Designing a minibinder against a HicA family toxin

The target is a HicA family toxin from Actinomycetota, the toxic partner in a type II toxin-antitoxin system. The site combines two loop stretches with one face of a helix, offering nonpolar side chains, exposed backbone and several charges.

The target sequence, possibly a single domain of the protein, is: MRKDVREFIRRLDAAGLSVEATPGHYRVLRDGKPLRRPNGMPFMLPFSPDTVRWRRAAIVDLRKLGVDI

The starting design, a helical minibinder of 94 residues, is: MVKELIEYIIKLLKQLKDQIEKGKATDFEVPSALLFIDDQIFLLLKKHGKNETIEEAKRVIKELIKELDKLNDKEIASTIQKLISLAEEVLKEQ

Co-folded model of the target and the binder:
Amino acid sequence: MRKDVREFIRRLDAAGLSVEATPGHYRVLRDGKPLRRPNGMPFMLPFSPDTVRWRRAAIVDLRKLGVDI
Amino acid sequence: MVKELIEYIIKLLKQLKDQIEKGKATDFEVPSALLFIDDQIFLLLKKHGKNETIEEAKRVIKELIKELDKLNDKEIASTIQKLISLAEEVLKEQ
Repeated sequence: MRKDVREFIRRLDAAGLSVEATPGHYRVLRDGKPLRRPNGMPFMLPFSPDTVRWRRAAIVDLRKLGVDI
Repeated sequence: MVKELIEYIIKLLKQLKDQIEKGKATDFEVPSALLFIDDQIFLLLKKHGKNETIEEAKRVIKELIKELDKLNDKEIASTIQKLISLAEEVLKEQ
């Protein structure tokens, strides 16, 4: 696992979140259940984000969902 | 079960297309939703078995996810419409 991905997962953990692997991606969990976006879909992350932009955008959206990150 | 999963995928695609056309999707909401839909199409392929239309849908959504940063909202919505059409084609085969 890349260092930046590991650090991002640690940041999620510190915020009370965990990740679960799907066949193609990660699904973010809160209290063992999928964290859901306002549109009702689970909060998904790519296995290998190609750019820092994906991580920054994910953090913005997590903050909008009330996550202290 | 297969029919219901196809209908669910179409619902998600239409919901996402509508959000994009109305300018209501956030920066990460589009890629996050596409990742979830990609997983549902993978599940559909596993449940249905080999099907050229499902495999085409899988190729289209993977390419969309890969090229997302290079596309404007109109191009993204158009590709989602293509995915809807492919999924509707699979539904007719049921």

The target's loops present T22 through H25, R37, N39 and M41 through P46, while its helix presents R53, W54, A57, A58, D61 and K64. The binder faces them mainly with its second helix. None of these binders has been made or tested, so every structure and binding effect is a prediction.

Each variant is built on the best design so far, the incumbent, and compared with it. Swaps always refer to the binder.

1. E29L, L35S and D39Y together are predicted to diminish binding sharply. In the starting design, E29 lies against the target's R37 and hydrogen-bonds to N39, L35 nestles among H25, M44, L45 and P46, and D39 hydrogen-bonds to T22 and the G24 backbone. The variant has no reliable placement on the target. All three swaps alter second-helix contacts, so we cannot single out a cause.

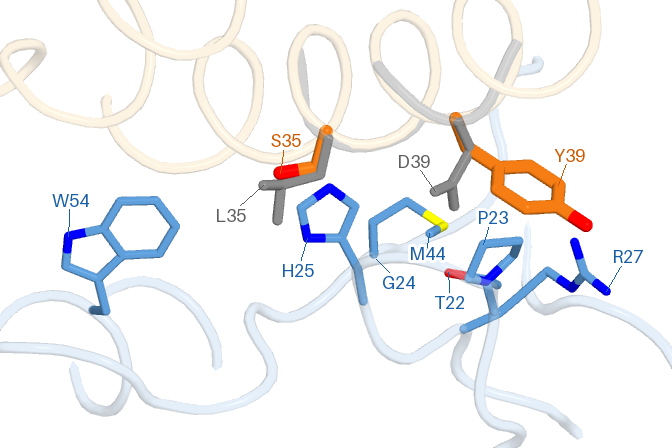
L35S and D39Y, overlaid on the earlier pose near target T22 through H25 and M44, with old side chains gray, new ones orange and target residues blue. These views use one predicted model apiece and draw its polar contacts as dashes; a bond that most other predictions lack is treated as absent in the text.

2. With T26V, F36L and F42Y, predicted affinity decreases steeply. Valine lacks the hydroxyl that loop residue T26 offers the target's D61. On the second helix, leucine replaces a ring covering the target's M41, P42 and M44, and tyrosine adds a polar group to the ring that meets P23. No dependable pose emerges to separate these effects.

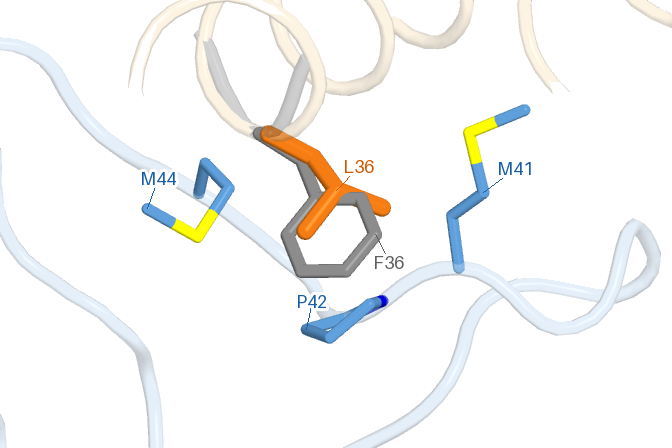
F36L, overlaid on the earlier pose beside target M41, P42 and M44.

3. The pair A33P and D39T is predicted to be very harmful. The complex is too uncertain to read, but chemistry suggests two problems. Proline tends to disrupt a helix, here where A33 meets the target's M41, and threonine may be too short to keep D39's bonds to T22 and G24. The starting design remains the incumbent.

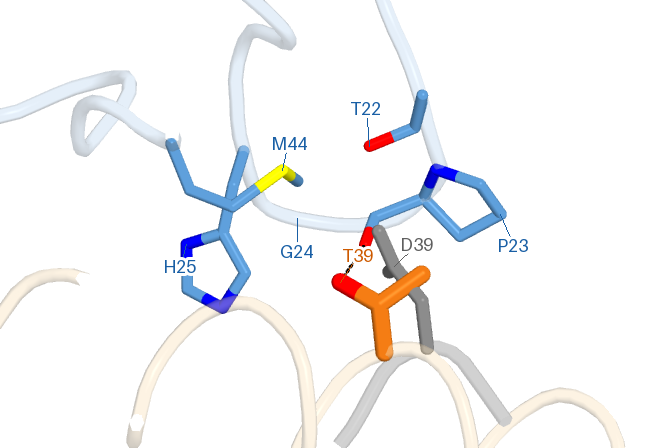
D39T beside target T22, P23, G24 and H25.

4. F28Y is predicted to boost binding greatly. Near the start of the second helix, F28 sits among the target's F43, L45, W54, A57 and A58. Tyrosine keeps those neighbors, touches D61 and adds a hydrogen bond to the M44 backbone. The gain probably comes from giving that backbone a polar partner while preserving the ring's fit. This variant becomes the incumbent.

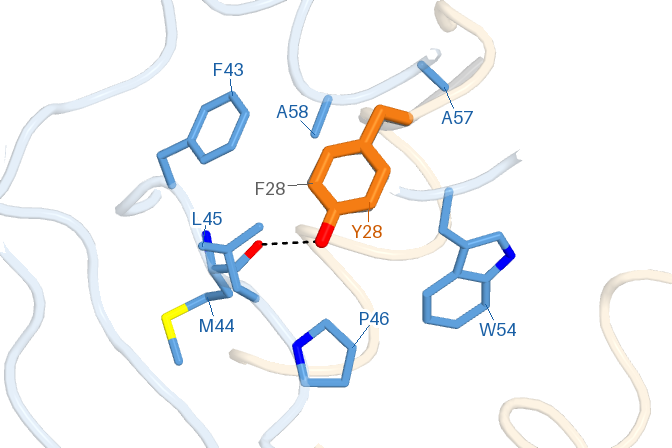
F28Y among target F43, M44, L45, W54, A57 and A58.

5. Under F36Y, predicted binding is essentially unchanged. Either ring rests on the target's M41, P42 and M44, and the added hydroxyl makes no new bond. The same chemical change that helps at position 28 apparently finds no partner here, and F36 stays.

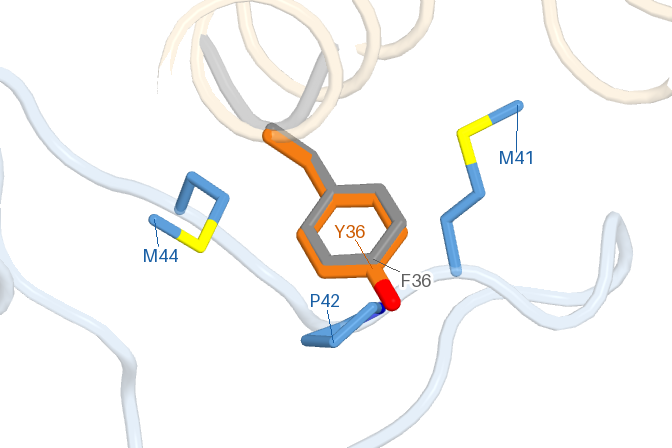
F36Y against target M41, P42 and M44.

6. Combining F36Y with D69N is predicted to be strongly harmful. On the third helix, D69 forms a salt bridge with the target's R53 and a hydrogen bond to W54, whereas neutral asparagine only grazes R53. Y36 also leaves M41, and the binder's Q19, P31 and D39 lose contacts with N39, W54 and G24, respectively. Since F36Y alone is harmless in the prediction, the lost charge is the likely cause, at least alongside Y36.

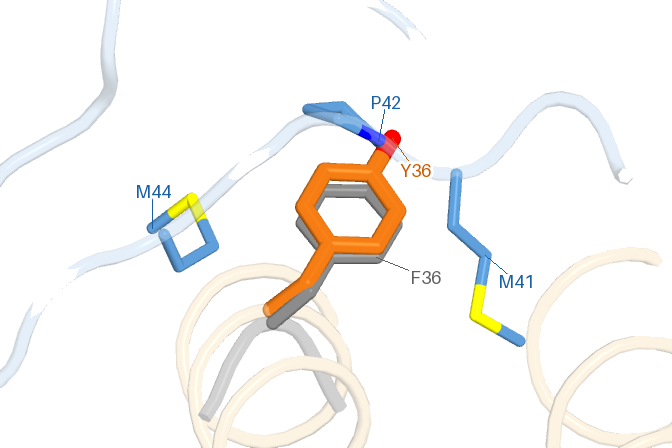
F36Y, in the variant also carrying D69N, near target M41, P42 and M44.

7. Predicted affinity decreases with F42A. Farther along the second helix, F42 leans on the target's P23, which alanine cannot reach. Hydrogen bonds to the target's R37 and N39 also disappear. Aromatic rings stack well on proline, so this one may steady the binder at the edge of the site.

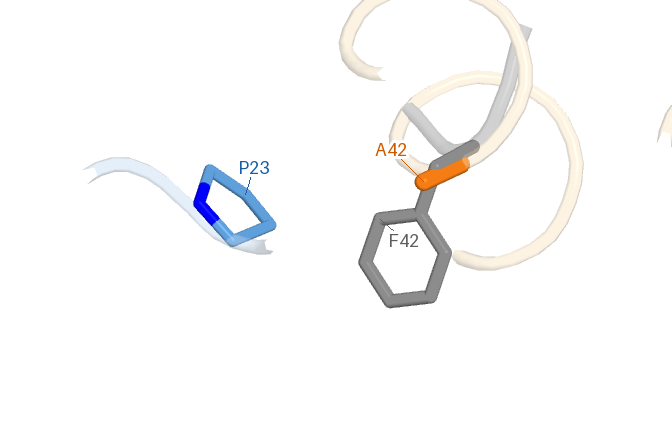
F42A opposite target P23.

8. F36D is predicted to diminish binding. Aspartate still touches the target's M41 and P42 but gives up M44. The binder's S32 gains a hydrogen bond to R37, while T26 loses its own and Q19 releases N39. A short, charged side chain seems a poor substitute for a broad ring on this nonpolar patch.

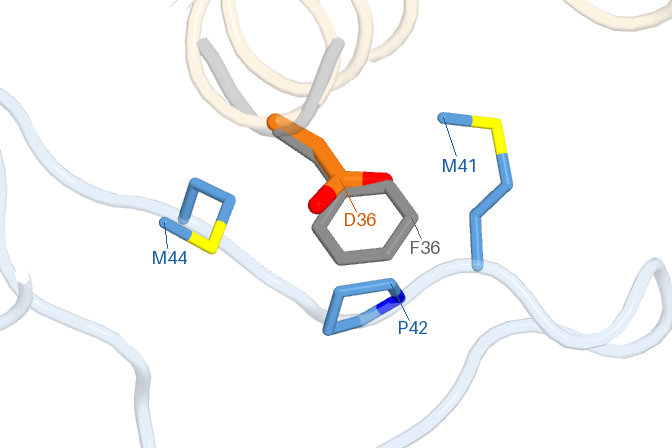
F36D beside target M41, P42 and M44.

9. With Y28L, predicted binding is greatly reduced. Leucine retains the target's W54, A57 and A58, but loses F43, L45 and the bond to the M44 backbone. The surroundings rearrange: the L28 backbone bonds to D61, T26 loses its hydrogen bonds, and E29 and S32 find new ones. The pocket appears to need an aromatic ring to fill it, preferably with tyrosine's hydroxyl.

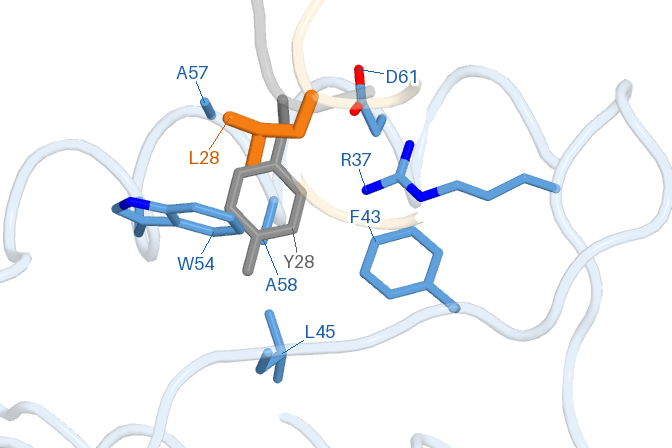
Y28L among target F43, L45, W54, A57, A58 and D61.

10. F36L on its own is predicted to be very harmful. With the ring removed from the target's M41, P42 and M44, the binder no longer settles into a credible pose. Leucine is hydrophobic too, so flat shape probably matters here. This swap could by itself account for the outcome of variant 2.

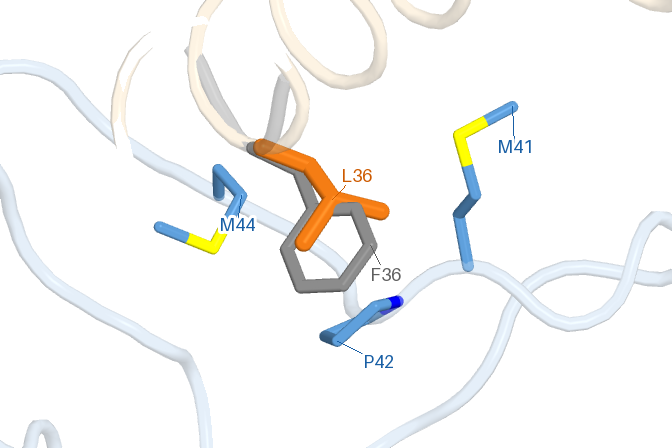
F36L, overlaid on the earlier pose at target M41, P42 and M44.

11. K11R with L35M is predicted to be helpful. Position 11, on the first helix, makes no lasting contact with either side chain. M35 keeps leucine's neighbors on the target, H25, M44, L45 and P46, reaches W54, and bonds through its backbone to H25, although Y28 slips away from D61. Methionine's length and flexibility offer a plausible explanation, but the swaps are not tested separately. Both enter the incumbent.

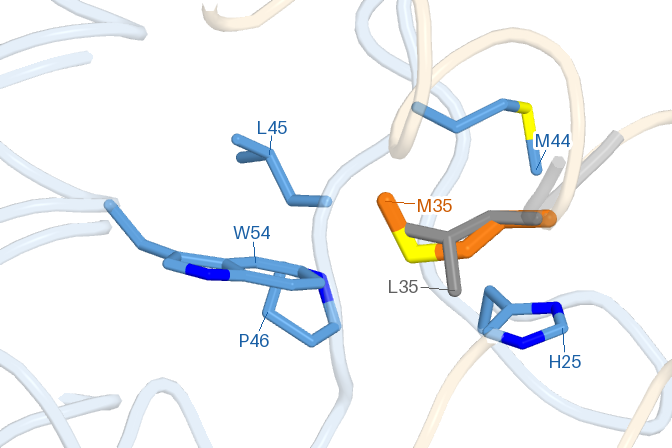
L35M among target H25, M44, L45, P46 and W54.

12. K92A is predicted to be harmless. This position lies on the fourth helix, where neither lysine nor alanine engages the target. With nothing gained, K92 stays.

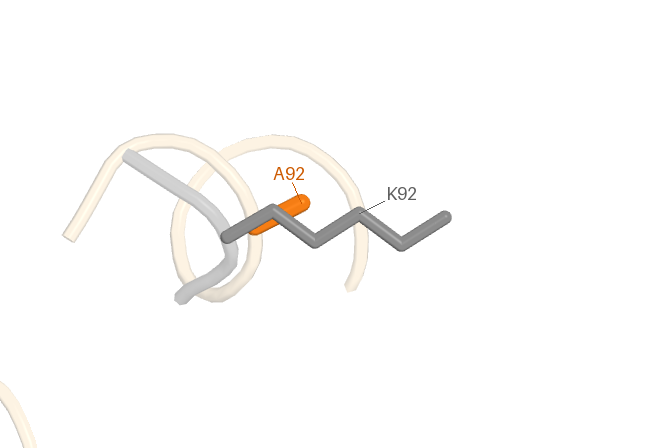
K92A, with no target residue close enough to be drawn.

13. For E7K with P31Y, predicted binding is about unchanged. Position 7, on the first helix, stays clear of the target. Position 31 trades proline's contact with the target's W54 for tyrosine's with P46. The binder's S32 gains hydrogen bonds to R37 and the P42 backbone, while Q19, T26 and E29 lose theirs to N39 or R37. Gains and losses may cancel, and the incumbent stands.

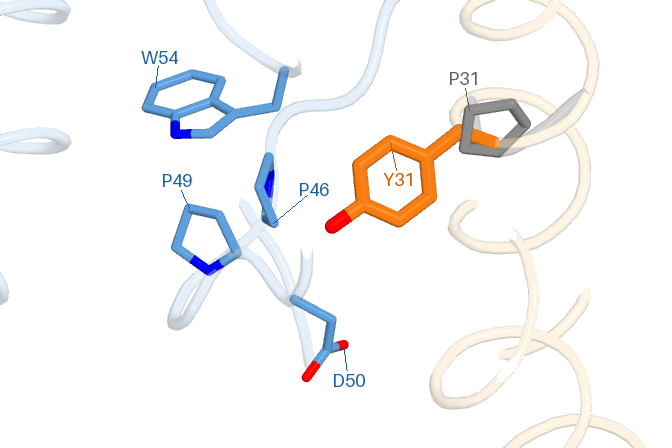
P31Y near target P46 and W54.

14. T26G is predicted to diminish binding. In the loop before the second helix, T26 hydrogen-bonds to the target's R37 and D61 and sits snugly against the latter. Glycine keeps none of this, and the binder's Q19 also lets go of N39. The missing hydroxyl and a floppier loop could both contribute.

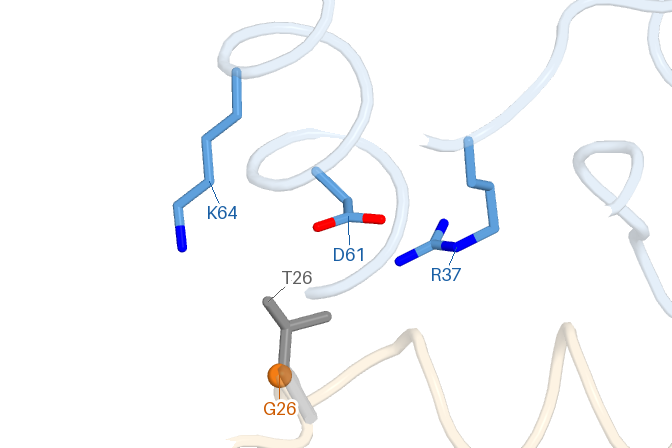
T26G near target R37, D61 and K64.

15. With F36S, predicted affinity decreases sharply. Serine only brushes the target's P42 and M44 and misses M41. The binder's S32 gains a bond to R37, but T26 loses that partner and Q15 releases the N39 backbone. Every nonaromatic residue tried here lowers predicted binding, although the contacts do not explain why aspartate costs less than serine or leucine.

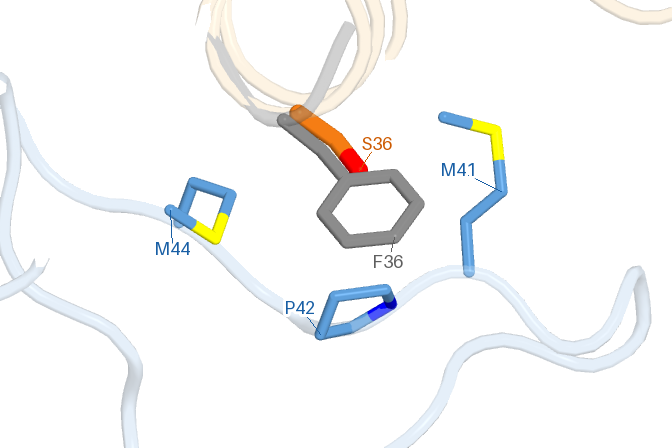
F36S opposite target M41, P42 and M44.

16. With M1S, Q19S and D27E together, predicted binding is improved. Position 1 stays off the target, while S19, on the first helix, gives up glutamine's bond to N39, as does the binder's E29. In the loop, D27 only skims the target's A57, but the longer E27 rests against it and forms a salt bridge with R53. That reach plausibly outweighs the losses, though no variant isolates it. All three swaps are kept.

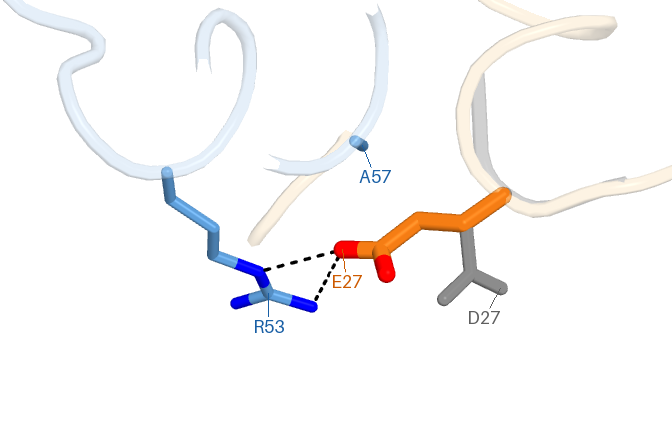
D27E beside target R53 and A57.

Variant 16 is the best design overall. It carries M1S, K11R, Q19S, D27E, F28Y and L35M, and its predicted binding is greatly improved over the start, with a confidently modelled interface.

Its sequence is: SVKELIEYIIRLLKQLKDSIEKGKATEYEVPSALMFIDDQIFLLLKKHGKNETIEEAKRVIKELIKELDKLNDKEIASTIQKLISLAEEVLKEQ

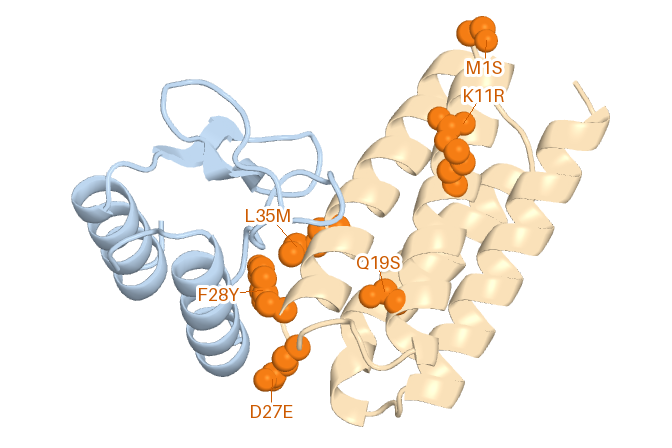
The final complex, with the target pale blue, the binder pale orange and the side chains that differ from the start as orange spheres.

So what does this target want? The predictions favor a nonpolar core along the binder's second helix. Position 28 does best with tyrosine, filling the pocket between the target's F43, L45 and W54 and bonding to the M44 backbone. Position 36 wants phenylalanine or tyrosine over M41, P42 and M44, and position 42 prefers its ring against P23. Methionine suits position 35, though that evidence comes from a paired swap.

Around this core, the predictions favor threonine at 26 to engage the target's R37 and D61. Combined swaps more tentatively support glutamate at 27 for R53 and aspartate at 39 for the T22 to H25 loop. Aspartate at 69 also seems worth keeping, although its salt bridge is absent from the final model.

They argue against nonaromatic residues at 28 or 36, against stripping the side chains from 26 or 42 and, less certainly, against proline at 33. Individual hydrogen bonds to the target's N39 appear more negotiable than the fit of the central rings.